# Side-chain preferences of an antibody against a GIY-YIG domain protein

A histidine on a loop stands out in the otherwise helical site examined here, on a GIY-YIG catalytic domain protein from Bacteroidota. The binder is an antibody Fv. All structures and binding effects described are computed, and would need confirming by experiment.

Target sequence: MHFVYIIYSQKVDQFYIGETEDIENRLLKHNTGFFKNSFTAKTNDWKLFFSISCYNRTQAQKIEKHIKKMKSRKYIQNLKKHPNISKKLLLKY

Starting binder: VH: QVQLQQSAAELARPGASVKMSCKASGYTFTSHVMHWIKQRPGQGLEWIGYIFAKYDVTEYNQKFRDKTTLTADKSSSTAYMQLSSLTSEDSAVYYCARELPDNDAWDYWGQGTLVTVSA VL: QAVVTQESALTTSPGETVTLTCRSSTGAVITDHNVNWVQEKPDHLFTGLIGGTSSRVPGVPARFSGSLIGDKAALTITGAQTEDEAIYFCALRYPTHHVFGGGTKLTVL

Modelled complex:
């Protein structure tokens, strides 16, 4: 089971998109500065905003790339508000 | 100003289909969800479903999934609802209503389209 | 499936504060229900008042407010006016659908 995850920090008012096999472990690593040189190392208040359960890593990587390419806060917010948007992504990729 | 203009009343026979329209003006049609709601005389409101034209997604109330088809034409800023296999229970007034993207309120409603199904 | 329950009728007077409530058969109303409040005036004239449980539609008078009180959603009209005589519906969002309450007929005498 692979996941695309979207996390949000209130302190910096920003979203971050990634993929992982284990969201809980990955979130802990973001919040403890484990990823020293990453964008997420700026702060320690990351919370899960939305996630997509993918069949495999290849699907998760394609969907992650798509969401990053959109570069849109509105799109990210709409993913959570409208589950059929991510359902269509799962069918496409 | 924001306006949702719905098509004229329909008189239909059982088993037929009708397709009604909801033409939006005064805002960016694709940026807002459009809901469809049914009201039978003396009864409350039932949510049918919505269409979000920007992403070409729909969602249906289970009760209406086999009864209704929601579509949109972005170029004319018009949402459509088709009702199929009409019965007397489909006699009602049908409304379109837009949803504000940040507030989530259904702020503007069309005037309604009356559908009458008679033998 | 879920049933949403509202008072069938309430009577108030101009200047009074009145609160309409909206209850879910599935339990306490919470922010995830994303409560909508809609006003119906004669001849099927519908307008939205509140979305997102407490967010007033731009242009709606400040006397209208939405909130959660106890296990219910509430629409409070602070200083009711004669033009507020109408039917008020709430709608709750569930995971795959929305459910309307039966509506509250508000009389302002």
């Amino acid at each position: 089971m692979h996941f695309v995850y979207i996390i949000y920090s209130q302190k910096v008012d920003q979203f971050y998109i990634g993929e992982t096999e284990d969201i809980e472990n990955r979130l802990l690593k973001h919040n403890t500065g484990f990823f020293k040189n990453s964008f997420t190392a700026k702060t320690n208040d990351w919370k899960l905003f939305f996630s997509i359960s993918c069949y495999n890593r290849t699907q998760a990587q394609k969907i992650e790339k798509h969401i990053k390419k959109m570069k849109s806060r509105k799109y990210i917010q709409n993913l959570k508000k409208h589950p059929n948007i991510s359902k269509k992504l799962l069918l496409k990729y | 100003q924001v306006q949702l203009q719905q098509s004229a009343a329909e008189l239909a026979r059982p088993g037929a289909s009708v397709k009604m329209s909801c033409k939006a003006s005064g805002y960016t049609f694709t940026s807002h969800v459009m809901h469809w709601i049914k009201q039978r005389p003396g009864q409350g409101l039932e949510w049918i479903g919505y269409i979000f034209a920007k992403y070409d997604v729909t969602e249906y109330n289970q009760k209406f999934r086999d009864k209704t088809t929601l579509t949109a034409d972005k170029s004319s800023s018009t949402a459509y609802m088709q009702l199929s296999s009409l019965t007397s229970e489909d006699s009602a007034v049908y409304y379109c209503a837009r949803e504000l993207p940040d507030n989530d309120a259904w702020d503007y409603w069309g005037q309604g389209t009356l559908v009458t199904v008679s033998a | 499936q879920a049933v949403v329950t509202q008072e069938s009728a309430l009577t108030t007077s101009p200047g009074e504060t009145v609160t309409l409530t909206c209850r879910s058969s599935t339990g306490a109303v919470i922010t995830d229900h994303n409560v909508n409040w809609v006003q119906e005036k004669p001849d099927h004239l519908f307008t939205g008042l509140i979305g997102g449980t407490s967010s007033r539609v731009p242009g709606v008078p400040a006397r209208f407010s939405g909130s959660l009180i106890g296990d219910k959603a509430a629409l409070t009209i602070t200083g009711a006016q004669t033009e507020d005589e109408a039917i008020y519906f709430c709608a709750l969002r569930y995971p795959t659908h929305h459910v309307f309450g039966g509506g509250t007929k508000l009389t302002v005498l």

Residues are numbered sequentially along each chain. The prefixes H: and L: mark the binder's heavy and light chains, while unprefixed residues, such as that histidine, H82, belong to the target. Each variant adds a mutation to the reference, the best design so far, which is initially the starting binder.

## 1. H:E59I

H:E59I likely makes a far poorer binder than the reference. The CDR-H2 glutamate only grazes N84, yet with isoleucine the complex cannot be modelled reliably. So slight a contact does not explain the loss, and the mutation is dropped.

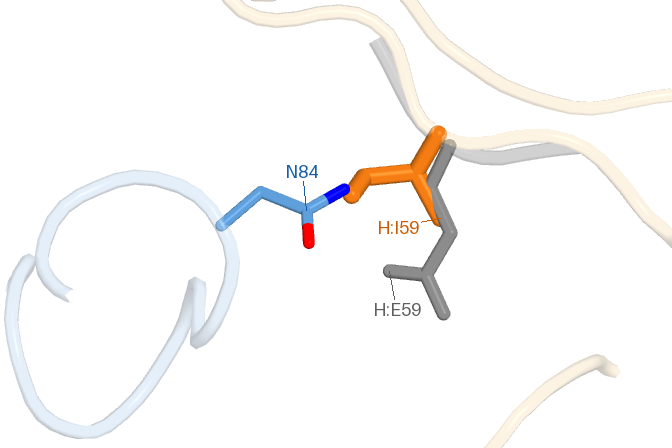
H:E59I near N84, overlaid on the reference pose, with the old side chain gray, the new one orange and target residues blue. Only one of the repeated predictions is pictured each time, with dashes for its possible hydrogen bonds; the text goes by what most predictions agree on, which may be fewer bonds.

## 2. H:Y55G

The H:Y55G variant is predicted to bind much worse. This CDR-H2 tyrosine lies against Y75, N78 and I85, hydrogen-bonds to N78 and makes a backbone hydrogen bond with K88. Glycine yields no dependable binding geometry, plausibly because it removes the packing surface and loosens the loop.

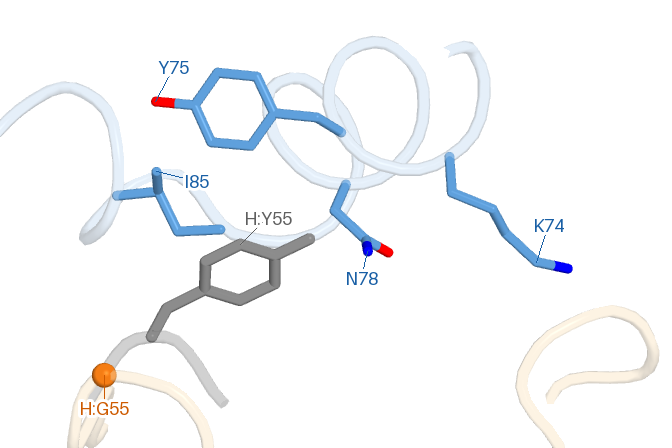
H:Y55G overlaid on the reference pose, with K74, Y75, N78 and I85.

## 3. H:V33I

Predicted binding deteriorates sharply after H:V33I. The CDR-H1 valine sits at the edge of contact with H82, and the isoleucine variant's placement is uncertain. There may be no room for an extra carbon here.

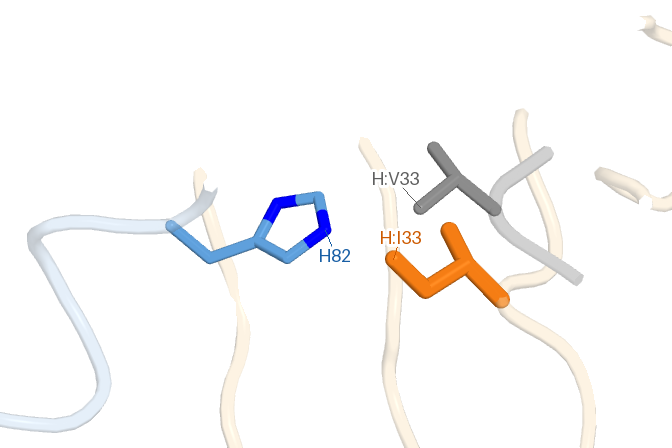
H:V33I beside H82.

## 4. H:V57I

Carrying H:V57I, the binder is expected to interact far more weakly than the reference. The CDR-H2 valine nestles against N84, I85 and K88, whereas isoleucine gives no trustworthy complex. Since both are branched and hydrophobic, size is the likely difficulty.

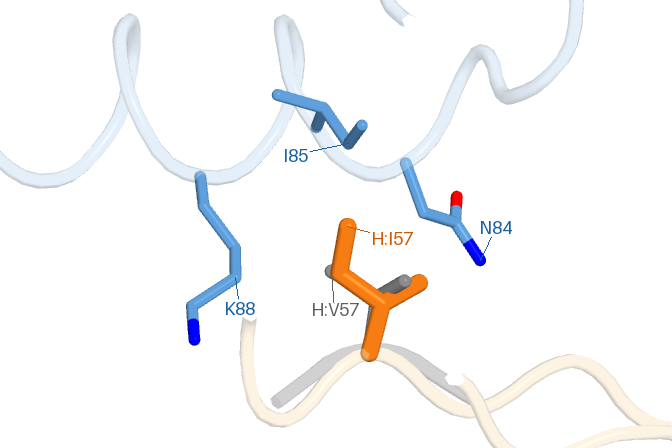
H:V57I overlaid on the reference pose, with N84, I85 and K88.

## 5. H:D56W

H:D56W probably gives a much poorer binder. The CDR-H2 aspartate makes a backbone hydrogen bond with K88, and tryptophan leaves the binding mode unresolved. A bulky ring may disturb the turn supporting that bond, and it also removes a negative charge near a lysine.

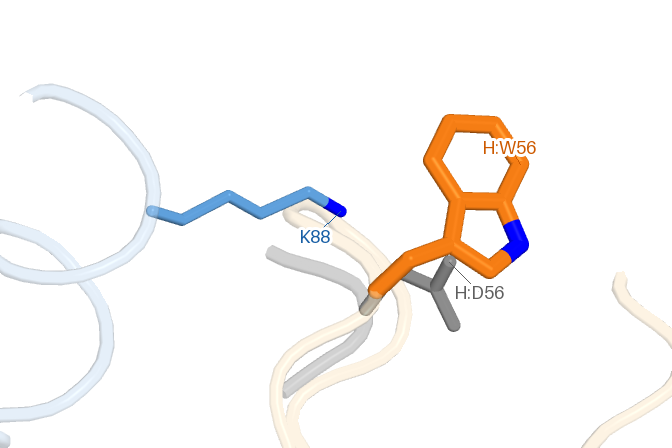
H:D56W beside K88.

## 6. H:E99Y

For H:E99Y, the modelled interface binds far worse. The CDR-H3 glutamate brushes H82, and no convincing complex emerges with tyrosine. An uncharged ring may suit the neighbourhood of K81 and H82 less well than a flexible acid.

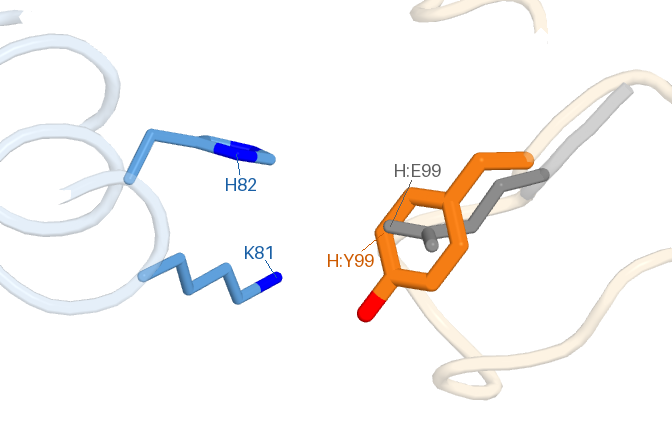
H:E99Y overlaid on the reference pose, with K81 and H82.

## 7. H:Y55D

Computed binding falls steeply after H:Y55D. The tyrosine's contacts with Y75, N78, I85 and K88 give way to an ill-defined arrangement. Aspartate would place a charge against the largely nonpolar Y75 and I85, which is probably costly. The starting binder remains the reference.

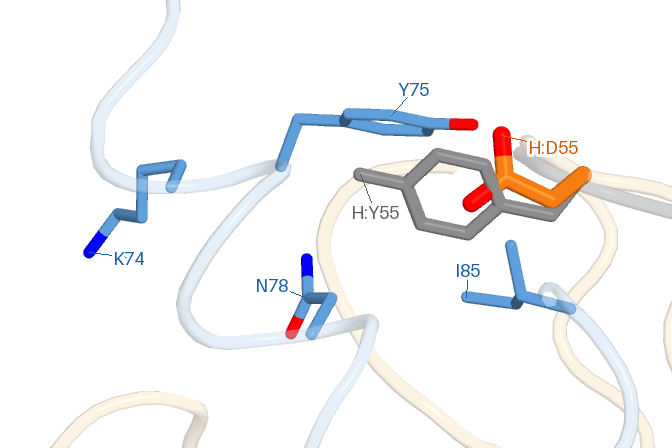
H:Y55D overlaid on the reference pose, with K74, Y75, N78 and I85.

## 8. H:Y55V

With H:Y55V, the predicted interaction is stronger than that of the reference. Valine keeps the contact with Y75 and the backbone hydrogen bond with K88, but gives up N78 and I85.

The surrounding interface shifts. H:S31 and H:H32 now rest against K74, and H:S31 makes a backbone hydrogen bond with N78. H:Y50 loses its hydrogen bond to H82, and H:F52 leaves H82 to lie against Y75, N78 and I85. A compact nonpolar side chain apparently preserves useful packing while letting CDR-H1 approach the target. This variant becomes the reference.

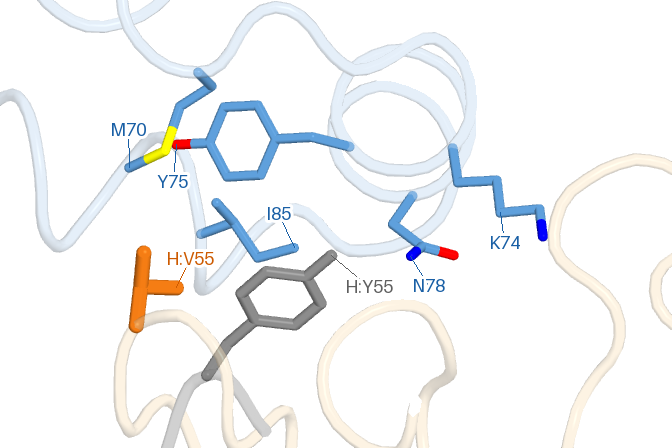
H:Y55V with M70, K74, Y75, N78 and I85.

## 9. H:E59F

H:E59F is likely a far poorer binder than the new reference. The glutamate still only skims N84, and phenylalanine gives no reliable placement. As isoleucine also fares badly, the position may need polarity or charge, although its contacts do not show why.

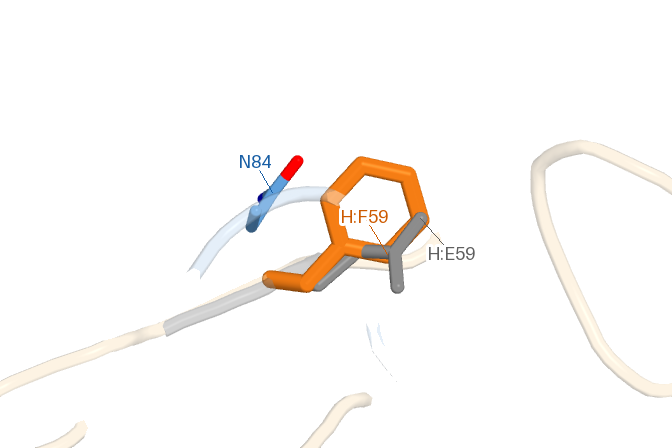
H:E59F overlaid on the reference pose, with N84.

## 10. H:F52G

The H:F52G variant binds much worse in the prediction. This CDR-H2 phenylalanine covers Y75, N78 and I85, and without it the complex is poorly defined. Glycine presumably leaves a gap over the site's most hydrophobic patch.

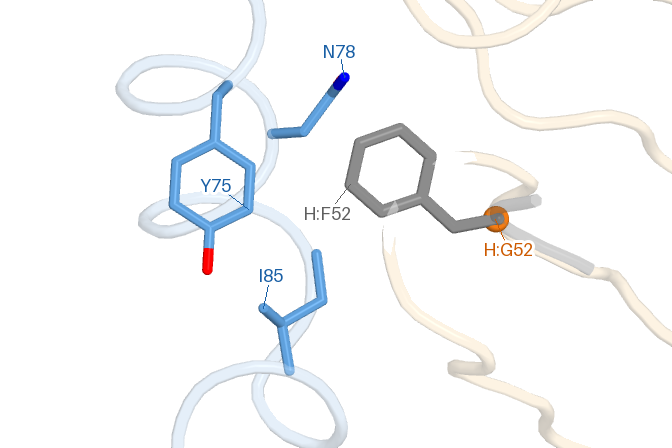
H:F52G overlaid on the reference pose, with Y75, N78 and I85.

## 11. H:L100E

Predicted binding improves greatly after H:L100E. The CDR-H3 leucine makes a backbone hydrogen bond with K81, whereas glutamate forms a salt bridge with K74. H:D102 regains the salt bridge to K74 seen in the starting binder, H:P101 settles against N78, and H:K54 against Y75, while H:E99 loses a salt bridge with K81.

An added acid complements this lysine-rich surface, and the gain probably reflects both the new charge pairing and the resettled loops. The variant, carrying H:Y55V + H:L100E, becomes the reference.

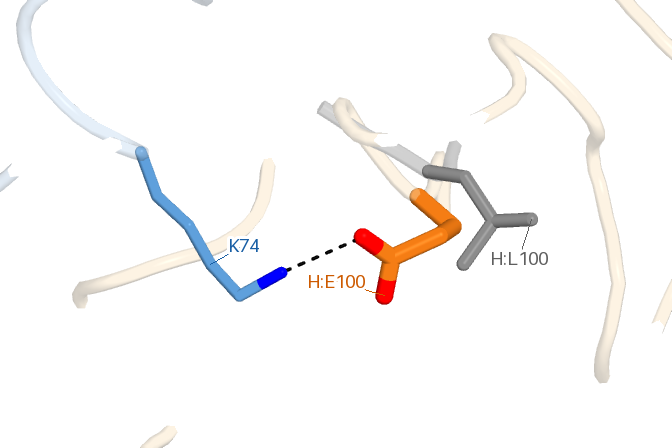
H:L100E beside K74.

## 12. L:H97V

Carrying L:H97V, the binder is expected to roughly match the reference. Neither histidine nor valine at this CDR-L3 position touches the target consistently, which fits the neutral result. The histidine is retained.

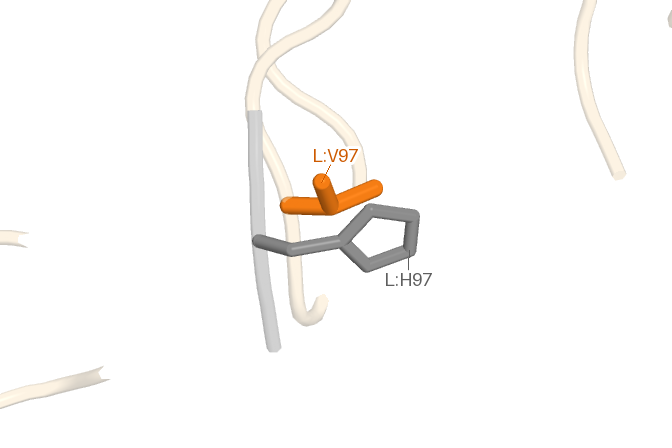
L:H97V, with no target residue close enough to be drawn.

## 13. H:V57I

H:V57I, now on the doubly mutated reference, again likely makes a far poorer binder. This time isoleucine can be placed, and it meets N84, I85 and K88 just as valine does. The contacts alone do not explain the loss, but its recurrence suggests a space already filled by valine.

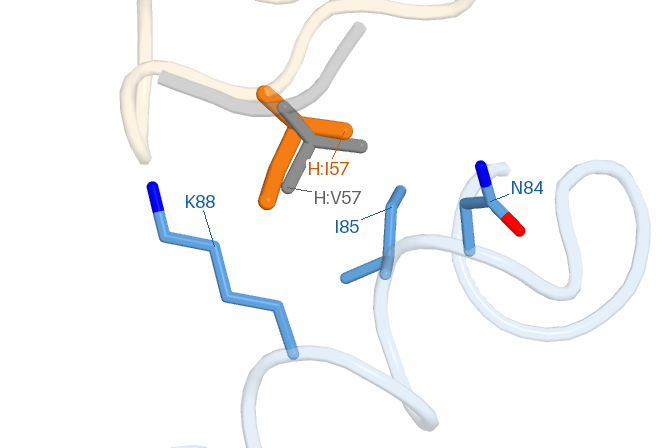
H:V57I with N84, I85 and K88.

## 14. H:V55T

For H:V55T, the interface is predicted to bind far worse. Valine rests against Y75 and makes its backbone hydrogen bond with K88, while threonine gives no credible arrangement. The two are similar in shape, so exchanging a methyl for a hydroxyl on a nonpolar surface is the probable cause.

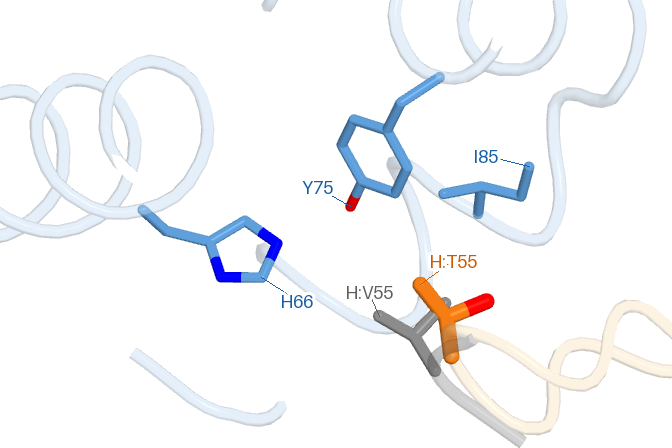
H:V55T overlaid on the reference pose, with H66, Y75 and I85.

## 15. H:V55W

Modelled binding deteriorates markedly after H:V55W. Tryptophan reaches beyond Y75 to H66, K88 and L89, and L:R93 gains contact with K81. However, the backbone hydrogen bonds from H:55 and H:D56 to K88 disappear, H:F52 parts from N78, and H:K54 from Y75. The large ring seems to enlarge its own footprint by displacing its neighbours.

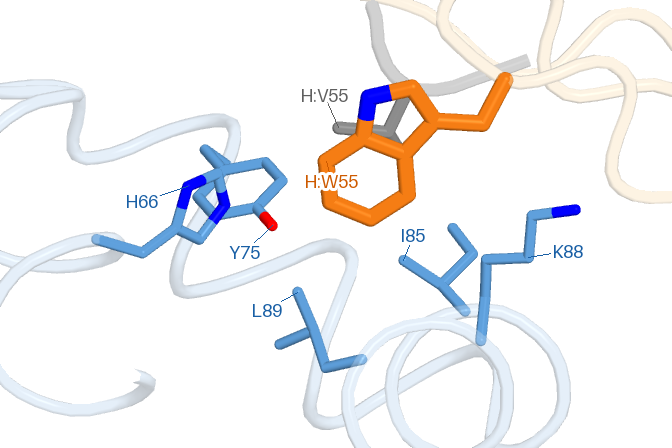
H:V55W with H66, Y75, I85, K88 and L89.

## 16. H:Y50F

With H:Y50F, the computed interaction is weaker than that of the reference. Either ring at this CDR-H2 position lies against H82, but H:V33 loses its own contact with that histidine in the variant. The tyrosine makes no hydrogen bond to the target in the current reference, so its hydroxyl may help indirectly, by organising the residues around H82.

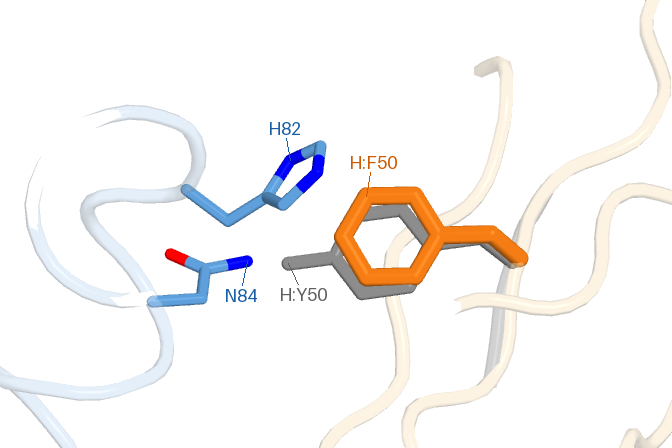
H:Y50F with H82 and N84.

## 17. H:V57F

H:V57F probably gives a much poorer binder. Valine's fit against N84, I85 and K88 is replaced by an uncertain binding mode. Phenylalanine is larger even than isoleucine, which supports a size limit here.

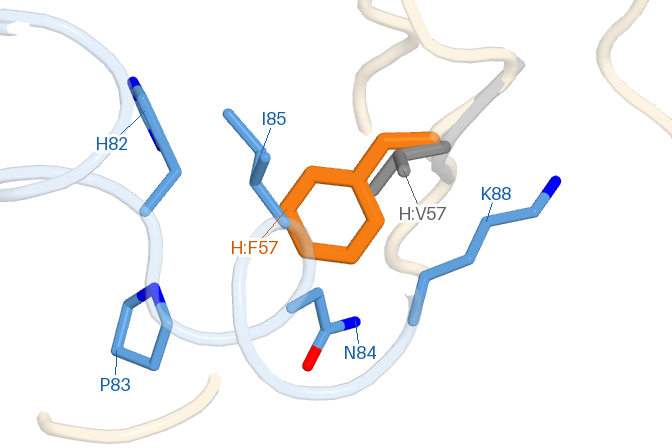
H:V57F overlaid on the reference pose, with H82, P83, N84, I85 and K88.

## 18. H:E99H

The H:E99H variant is expected to bind far worse. The glutamate now hydrogen-bonds to H82, and with histidine the complex cannot be placed with confidence. Like tyrosine, histidine substitutes a ring for the carboxylate, suggesting that acidity or flexibility matters here.

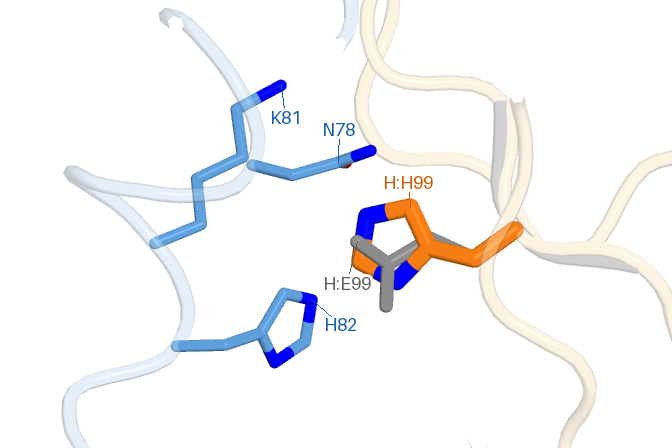
H:E99H overlaid on the reference pose, with N78, K81 and H82.

## The best design and the preferences of the site

The best design is H:Y55V + H:L100E. Its interface is modelled with confidence, and it is predicted to bind far better than the starting binder.

Final binder: VH: QVQLQQSAAELARPGASVKMSCKASGYTFTSHVMHWIKQRPGQGLEWIGYIFAKVDVTEYNQKFRDKTTLTADKSSSTAYMQLSSLTSEDSAVYYCAREEPDNDAWDYWGQGTLVTVSA VL: QAVVTQESALTTSPGETVTLTCRSSTGAVITDHNVNWVQEKPDHLFTGLIGGTSSRVPGVPARFSGSLIGDKAALTITGAQTEDEAIYFCALRYPTHHVFGGGTKLTVL

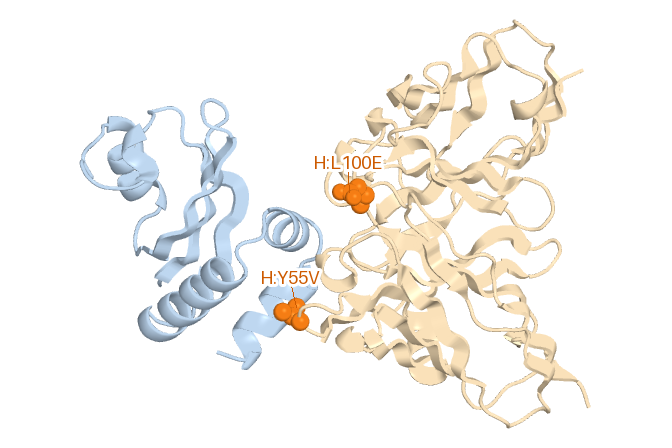
The final complex, with the target pale blue, the binder pale orange and the side chains that differ from the start as orange spheres.

The predictions favor an acidic CDR-H3 facing the target's lysines. H:E100 and H:D102 pair with K74, H:D104 pairs with K81, and H:E99 hydrogen-bonds to H82. That histidine is also flanked by H:V33 and H:Y50, where valine is preferred to isoleucine and tyrosine to phenylalanine.

Along Y75, N78 and I85, they favor closely fitted nonpolar side chains: the ring of H:F52 and compact valines at H:55 and H:57. These accompany the backbone hydrogen bonds that tie CDR-H2 to N84 and K88. The light chain has little direct part beyond a hydrogen bond from L:R93 to the backbone of K81.

The changes to avoid, on these predictions, are added bulk at H:33, H:56 or H:57, glycine at H:52 or H:55, polar or large aromatic side chains at H:55, hydrophobic replacements for H:E59, and rings in place of H:E99.